A minibinder against tRNA 2-thiouridine synthesizing protein C

The surface that this binder covered was made of β-strands and the helices flanking them, with aromatic and aliphatic side chains lying among charged ones. It belonged to tRNA 2-thiouridine synthesizing protein C from Methylomarinovum. All structures and binding effects described here came from computation, and none from measurement.

Target sequence: MRFLFVFRHPPYADSRGGEALDLLLTLAAFDQTVEVLLLDDGVWHLAPGQQPARIGQRRLPDLWQGLGLYGIEKIWVGRESLQRCGLTPERLILPVGLVAEAALPQWWGGYDRIVGD

Starting sequence of the 85-residue minibinder: SEEERRAEEARKAYQELLEKNGGDAEKALEEMQKRYPDAAALEWVSPKYDPKTGILSVTSVFGLQFPGEPLIPLHELVREYQLPN

A model of the two together, with the target as the first chain:
């Protein structure tokens, strides 16, 4: 099955970002195709210079940067979401694909399951 | 093959739009999206930093993806930036 995990909430606002990452890693470990889409404040997961240890949080950027070890190589970002947050794709902590948000309904029709954070 | 033919048609369409828009790759990609409403016009961005030179190389691959299919590469740009150290 092809899963798309959609992150719409910032890292560290609650534990759901870490829990969604744990779930998607579990699915990839069971030989499922897993891809990720970051929208809205979810784009902050890939921001440079995160310091989660200062607030007692997991090192989520390390998990993101390790996704390739599980065969997760496709991380997509909403173009307009990135722009609204003042982030540029070349400054993110890993390579991404940019998707125009108007294209999402036709684009994500290629996945069997879409899972929110 | 059919996949090769469709990919060549898409690349030709992109090049025409690129020329029409004066070499503006992002605007040509936006117009590709309008021409192919059943697909997604995408940009894959791969930054690479060389700490020995201080150069940030940013590779952008512009592509078209129909649902459930591989990305069709349309155009590639490499931009280099000298970062202050």
């Amino acid at each position: 099955m092809r899963f798309l995990f959609v992150f719409r909430h910032p890292p560290y606002a609650d534990s759901r970002g870490g829990e969604a990452l744990d779930l998607l890693l579990t699915l990839a470990a069971f030989d499922q195709t897993v891809e990720v889409l970051l929208l809205d404040d979810g784009v902050w997961h890939l921001a440079p210079g995160q310091q989660p240890a200062r607030i007692g949080q997991r090192r989520l950027p390390d998990l993101w940067q390790g996704l390739g070890l599980y065969g997760i190589e496709k991380i997509w970002v909403g173009r307009e979401s990135l722009q609204r947050c003042g982030l540029t794709p070349e400054r993110l902590i890993l390579p991404v694909g940019l998707v125009a948000e108007a294209a999402l309904p036709q684009w994500w029709g290629g996945y069997d399951r879409i899972v929110g954070d | 093959s059919e996949e090769e033919r469709r990919a060549e048609e898409a690349r030709k369409a992109y090049q025409e739009l690129l020329e029409k828009n004066g070499g503006d790759a992002e605007k040509a990609l936006e117009e590709m999206q309008k021409r192919y409403p059943d697909a997604a016009a995408l940009e894959w961005v791969s930054p690479k930093y060389d700490p020995k030179t201080g150069i940030l190389s940013v590779t952008s691959v512009f592509g078209l993806q129909f649902p459930g299919e591989p990305l069709i590469p349309l155009h590639e740009l490499v931009r280099e930036y000298q970062l202050p150290n």

The binder's first strand ran alongside the target, with backbone hydrogen bonds from binder E43 to target L98 and from binder V45 to target V96. Its second strand and nearby loops reached the flanking helices. Each candidate was made from the best design so far, the incumbent, and compared with it.

Given E43K, V45L and G68S, the first candidate was expected to fall far short of the incumbent in binding the target. In the starting design, E43 formed a salt bridge with target R79, V45 rested against target P89 and L98, and loop residue G68 only grazed target R2 and G110. The candidate could not be placed reliably on the target, so its contacts were unknown. A reversed charge, a larger side chain in the paired strand and a less flexible loop had arrived together, and none could be blamed alone.

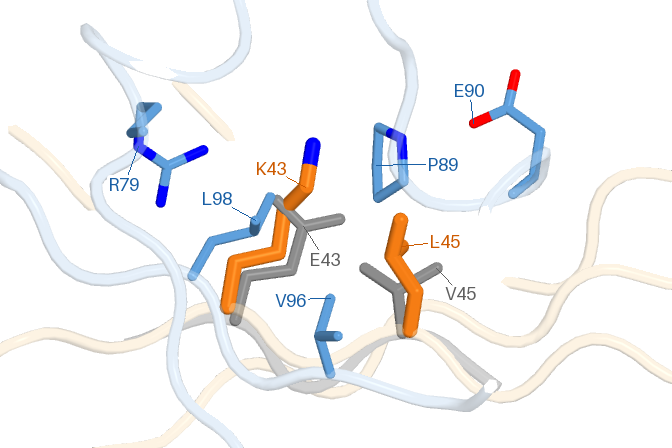
V45L and E43K overlaid on the earlier design's pose near target R79, P89, E90, V96 and L98, with old side chains gray, new ones orange and target residues blue. Only one of the repeated predictions is pictured each time, with dashes for its possible hydrogen bonds; a bond that most other predictions lack is treated as absent in the text.

The combination of E43Q, L56R and Q65M was predicted to be unfavorable for binding. Glutamine removed the charge that E43 had offered target R79, and methionine gave up the amide with which Q65 had hydrogen-bonded to target W107. L56, on the second strand, had made only glancing contact with target E90. An arginine there might have paired with that acid, but no dependable model of the complex emerged to show it. The starting design stayed in place.

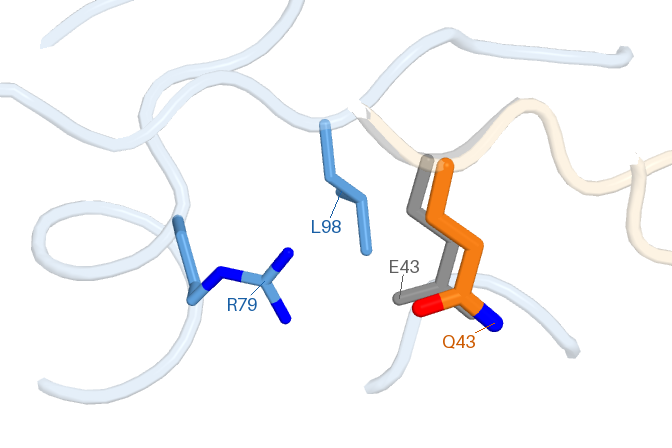
E43Q beside target R79 and L98.

For this binder, L42G hindered predicted binding severely. L42, on the first strand, had lain against target W76 and V99, and without it the binder's position became uncertain. Glycine offers no side chain and loosens the backbone, so this design may have depended on the leucine for hydrophobic contact or for a steady strand.

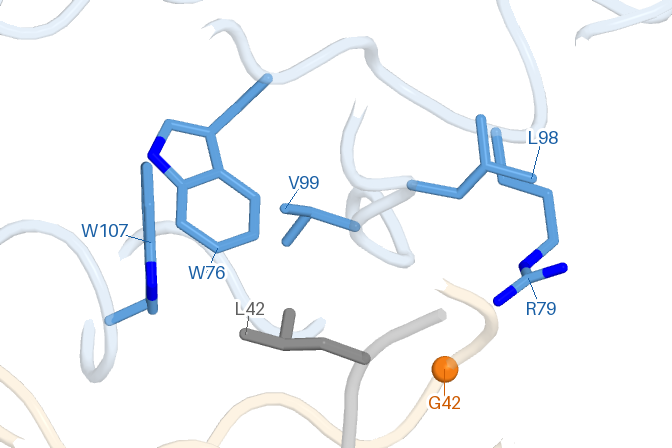
L42G overlaid on the earlier design's pose, with target W76, R79, L98, V99 and W107.

With G63M, the binder was predicted to hold the target more tightly. Neither residue at this second-strand position made consistent contact with the target, so the contacts did not explain the gain. Methionine generally suits a β-strand better than glycine and may have firmed up the binder's own sheet. This candidate became the incumbent.

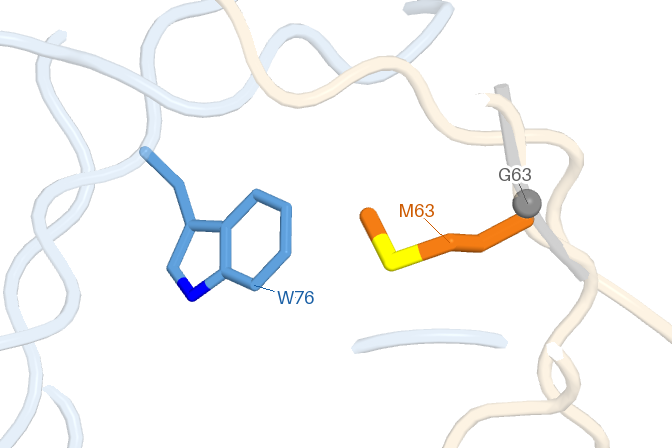
G63M near target W76.

The S46W candidate was modelled as binding the target much more loosely. S46 sat just past the paired stretch of the first strand and brushed target P95. With tryptophan there, no clear binding arrangement was found. A large, rigid ring probably had no room so close to where the two backbones met.

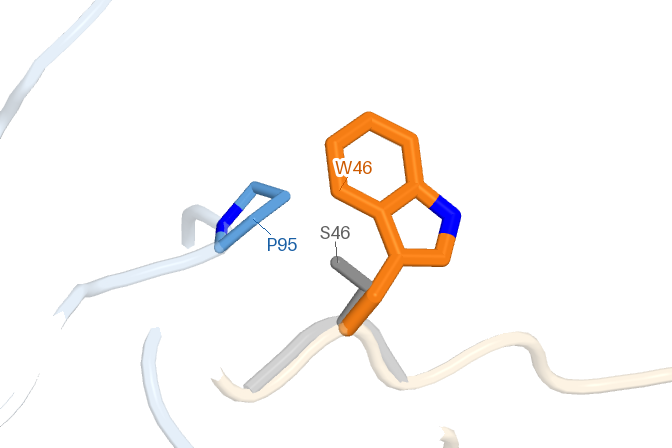
S46W next to target P95.

When D38N and L71E were introduced together, predicted affinity rose. Both lay in loops. Position 38 only skimmed target Q106, whether as aspartate or asparagine. Position 71 changed more, from a leucine that hardly reached target K74 to a glutamate that formed a salt bridge with it. This complementary charge was the likelier source of the gain, although the pair had not been separated. Both substitutions were carried forward.

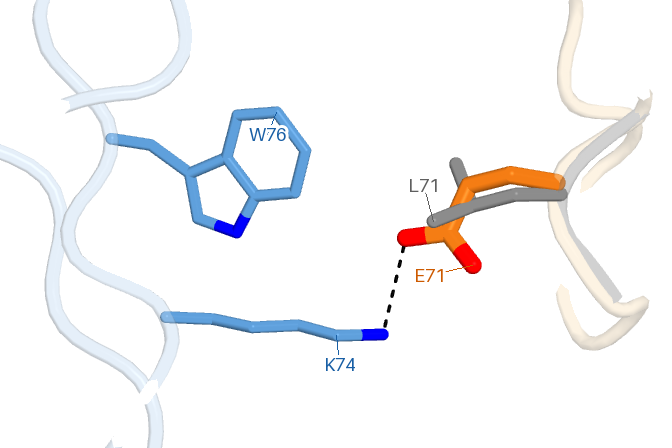
L71E with target K74 and W76.

Given E71G, the next candidate was expected to bind far less well than the incumbent. The salt bridge to target K74 disappeared, and glycine made no lasting contact in its place. Because N38 was still present, this showed that E71 mattered in its own right. The result supported the value of an acid facing K74, though extra loop flexibility may have added to the loss.

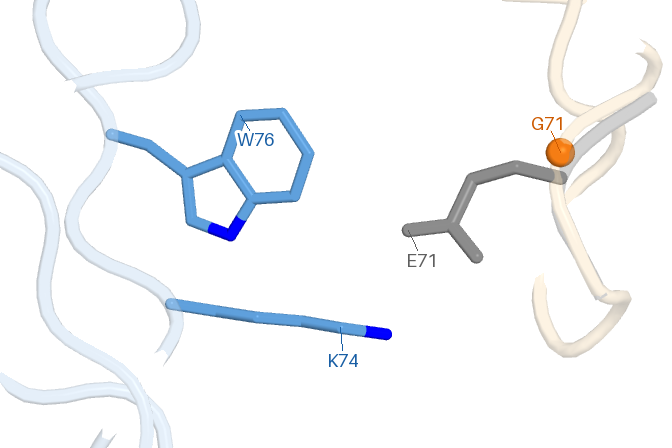
E71G with target K74 and W76.

P67W was strongly unfavorable in the prediction. In the incumbent, this loop proline rested on target Q106. Tryptophan kept that contact and extended to target G109, while the bridge between binder E43 and target R79, which the incumbent had lost, reappeared. These added contacts did not account for the decline. Proline restricts the backbone, and its role in shaping the loop may have been worth more than the extra surface.

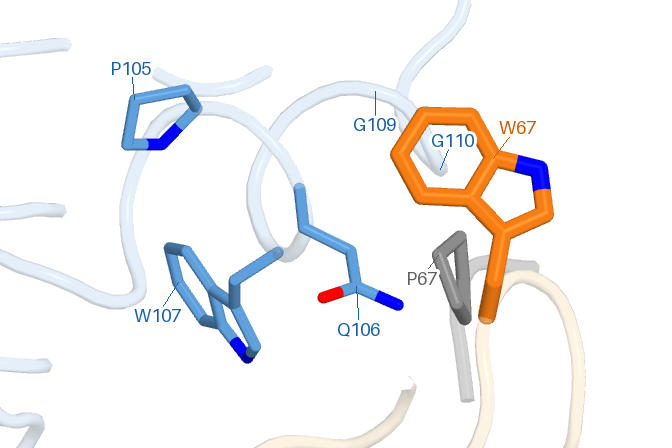
P67W among target P105, Q106, W107, G109 and G110.

L42F greatly hindered computed binding. By this stage, binder L42 touched target W107 as well as W76 and V99. Phenylalanine preserved the hydrophobic character, yet left the binder without a well-defined position. Its broader, stiffer side chain may have fitted poorly beside the target's two tryptophans.

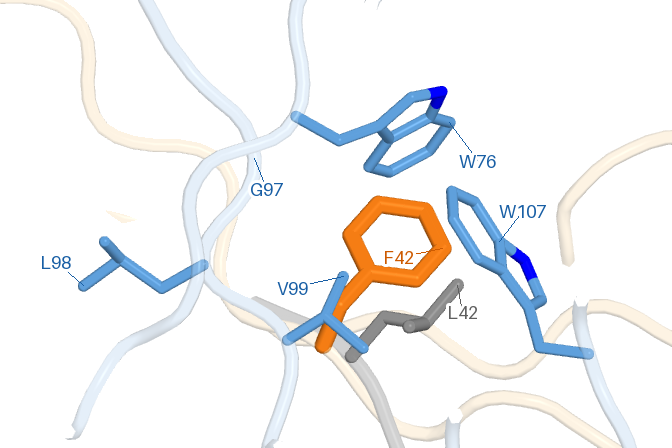
L42F with target W76, G97, L98, V99 and W107.

With W44I, the modelled binder gripped the target far less tightly. W44, in the middle of the first strand, had spread across target K74, I75, W76, P95, V96 and G97. Isoleucine reached only W76. Although hydrophobic and well suited to a strand, it apparently could not replace the broad indole ring, which had spanned neighboring target strands where G97 left the surface open.

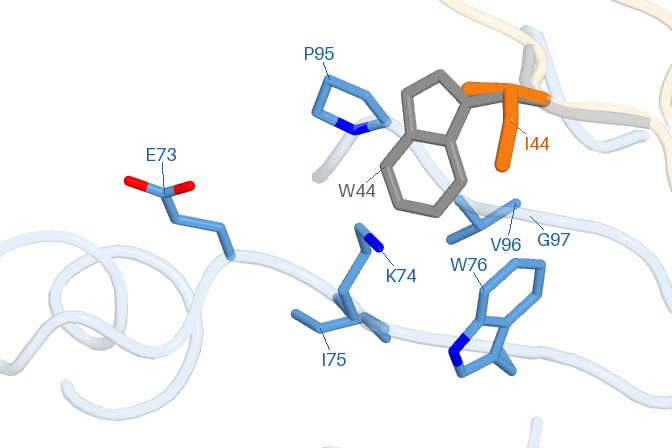
W44I with target E73, K74, I75, W76, P95, V96 and G97.

The candidate carrying E43K, P73K and L83E was predicted to bind the target more tightly. Like the glutamate before it, K43 kept the backbone hydrogen bond and side-by-side contact with target L98. On the third strand, position 73 had no regular contact before or after, whereas position 83 went from none to a salt bridge with target R91. That bridge was the visible gain, but it could not be given sole credit. All three substitutions entered the incumbent. E43K had also been in the first candidate, so lysine was evidently tolerable here in a different setting.

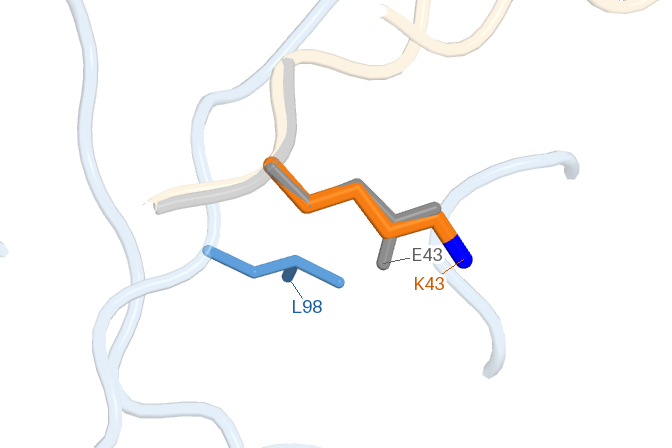
E43K beside target L98.

When the binder was modified by L42R, its predicted affinity fell sharply. The leucine had again been resting against target W76, V99 and W107, and the arginine version could not be positioned with any assurance. A long, charged side chain was probably hard to accommodate in this hydrophobic patch.

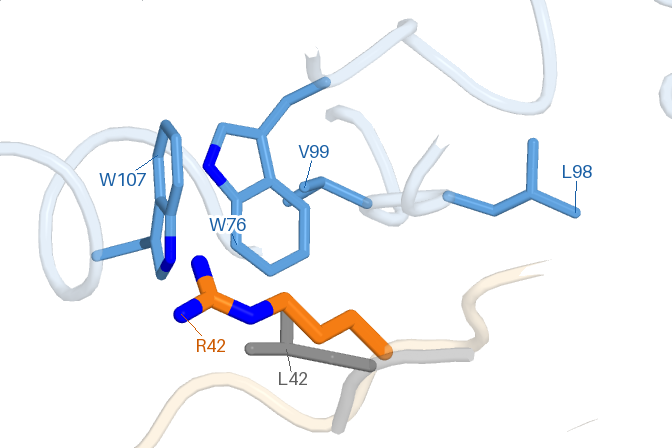
L42R overlaid on the earlier design's pose, with target W76, L98, V99 and W107.

Given Q65I, the candidate was expected to trail the incumbent by a wide margin. The second-strand glutamine had hydrogen-bonded to target W107, while isoleucine, which has no polar side-chain group, leaned on target W76 instead. Binder P37 also lost its backbone hydrogen bond to target Q106, and binder K43 no longer nestled against target L98, although their backbones stayed bonded. This suggested that the glutamine helped set the binder's position.

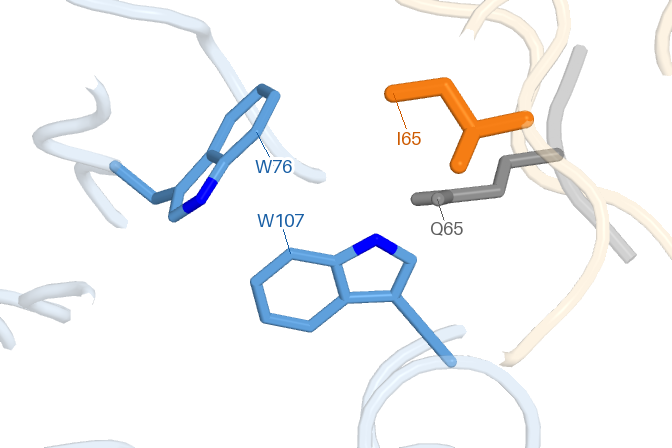
Q65I with target W76 and W107.

L42G, made this time in the current incumbent, was predicted to be favorable. The leucine's contacts with target W76, V99 and W107 gave way to a faint touch on L98. Binder Q65 now lay against target W107, and binder P67 against Q106 and W107, while binder P37 lost its hydrogen bond to Q106 and binder W44 slipped off target P95. Removing the side chain may have let the second strand and its loop settle closer to the target helix. The same substitution had been very damaging in the starting design, so the changes accumulated since then presumably supplied the support that made this possible. G42 was kept.

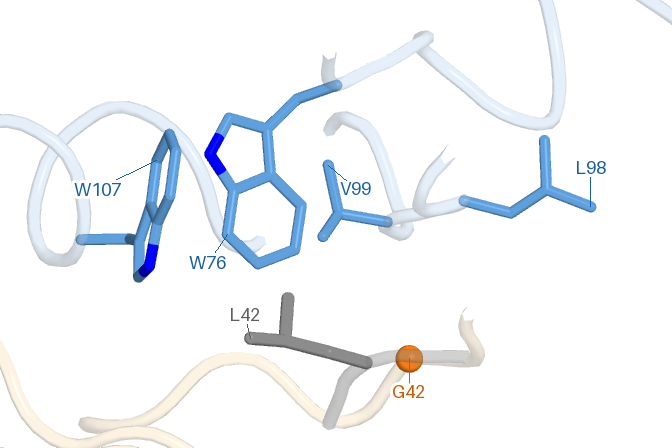
L42G with target W76, L98, V99 and W107.

For this binder, V45F was a major hindrance to predicted binding. V45 had been hydrogen-bonded through its backbone to target V96, with its side chain tucked against P89 and E90. The phenylalanine version yielded no trustworthy arrangement, perhaps because the ring forced the paired strands apart. The earlier candidate containing V45L was consistent with limited space here, though its other substitutions clouded that comparison.

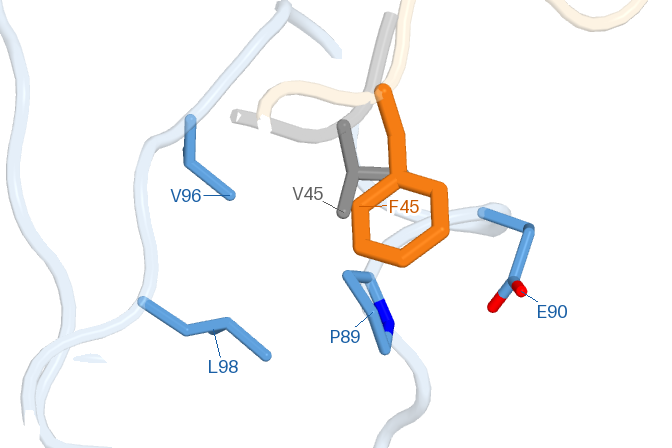
V45F with target P89, E90, V96 and L98.

With K43N and E83D, the binder was predicted to hold the target about as tightly as before. N43 retained the contacts with target L98 and added a hydrogen bond to R79, and binder V45 regained contact with L98. D83, shorter than glutamate, lost the salt bridge to target R91. Gains and losses may have cancelled, or each may have mattered little. The incumbent was retained.

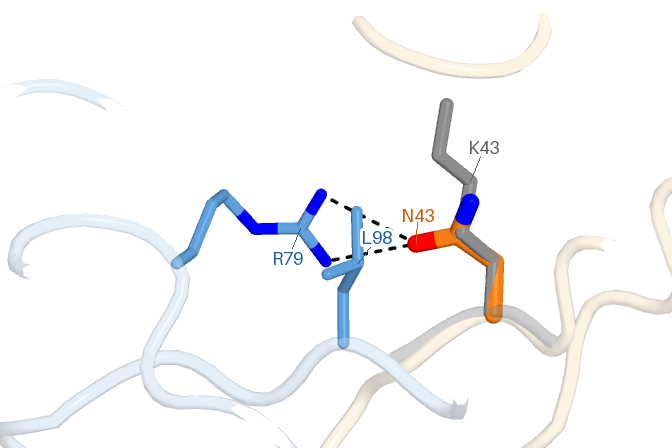
K43N with target R79 and L98.

The best design overall therefore carried D38N, L42G, E43K, G63M, L71E, P73K and L83E. It was predicted to bind far better than the starting design, with a confidently modelled interface in which binder M63 and E71 also touched target W76.

Final sequence: SEEERRAEEARKAYQELLEKNGGDAEKALEEMQKRYPNAAAGKWVSPKYDPKTGILSVTSVFMLQFPGEPEIKLHELVREYQEPN

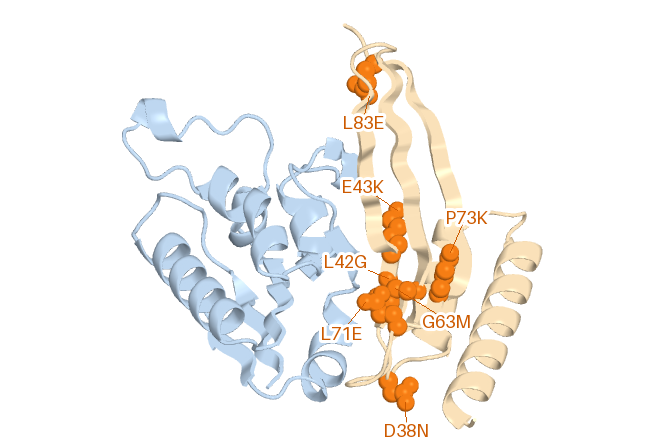
The final complex, with the target pale blue, the binder pale orange and side chains that differ from the start shown as orange spheres.

Against this target, the predictions favored a binder strand paired through its backbone with target V96 and L98. That strand did best with a broad tryptophan at binder position 44, a compact valine at 45 and a small residue at 46, while position 43 accepted acidic, basic or neutral polar side chains. Near target Q106 and W107, the predictions favored a hydrogen-bonding glutamine at binder position 65 and proline at 67, with methionine preferred to glycine at 63. They favored glutamate at 71 to meet target K74 and, less certainly, glutamate at 83 to reach target R91. Position 42 depended on its surroundings, preferring leucine at the start and glycine in the later design. The changes to avoid were large rings at 42, 45, 46 or 67, arginine at 42, and the loss of W44, Q65 or E71.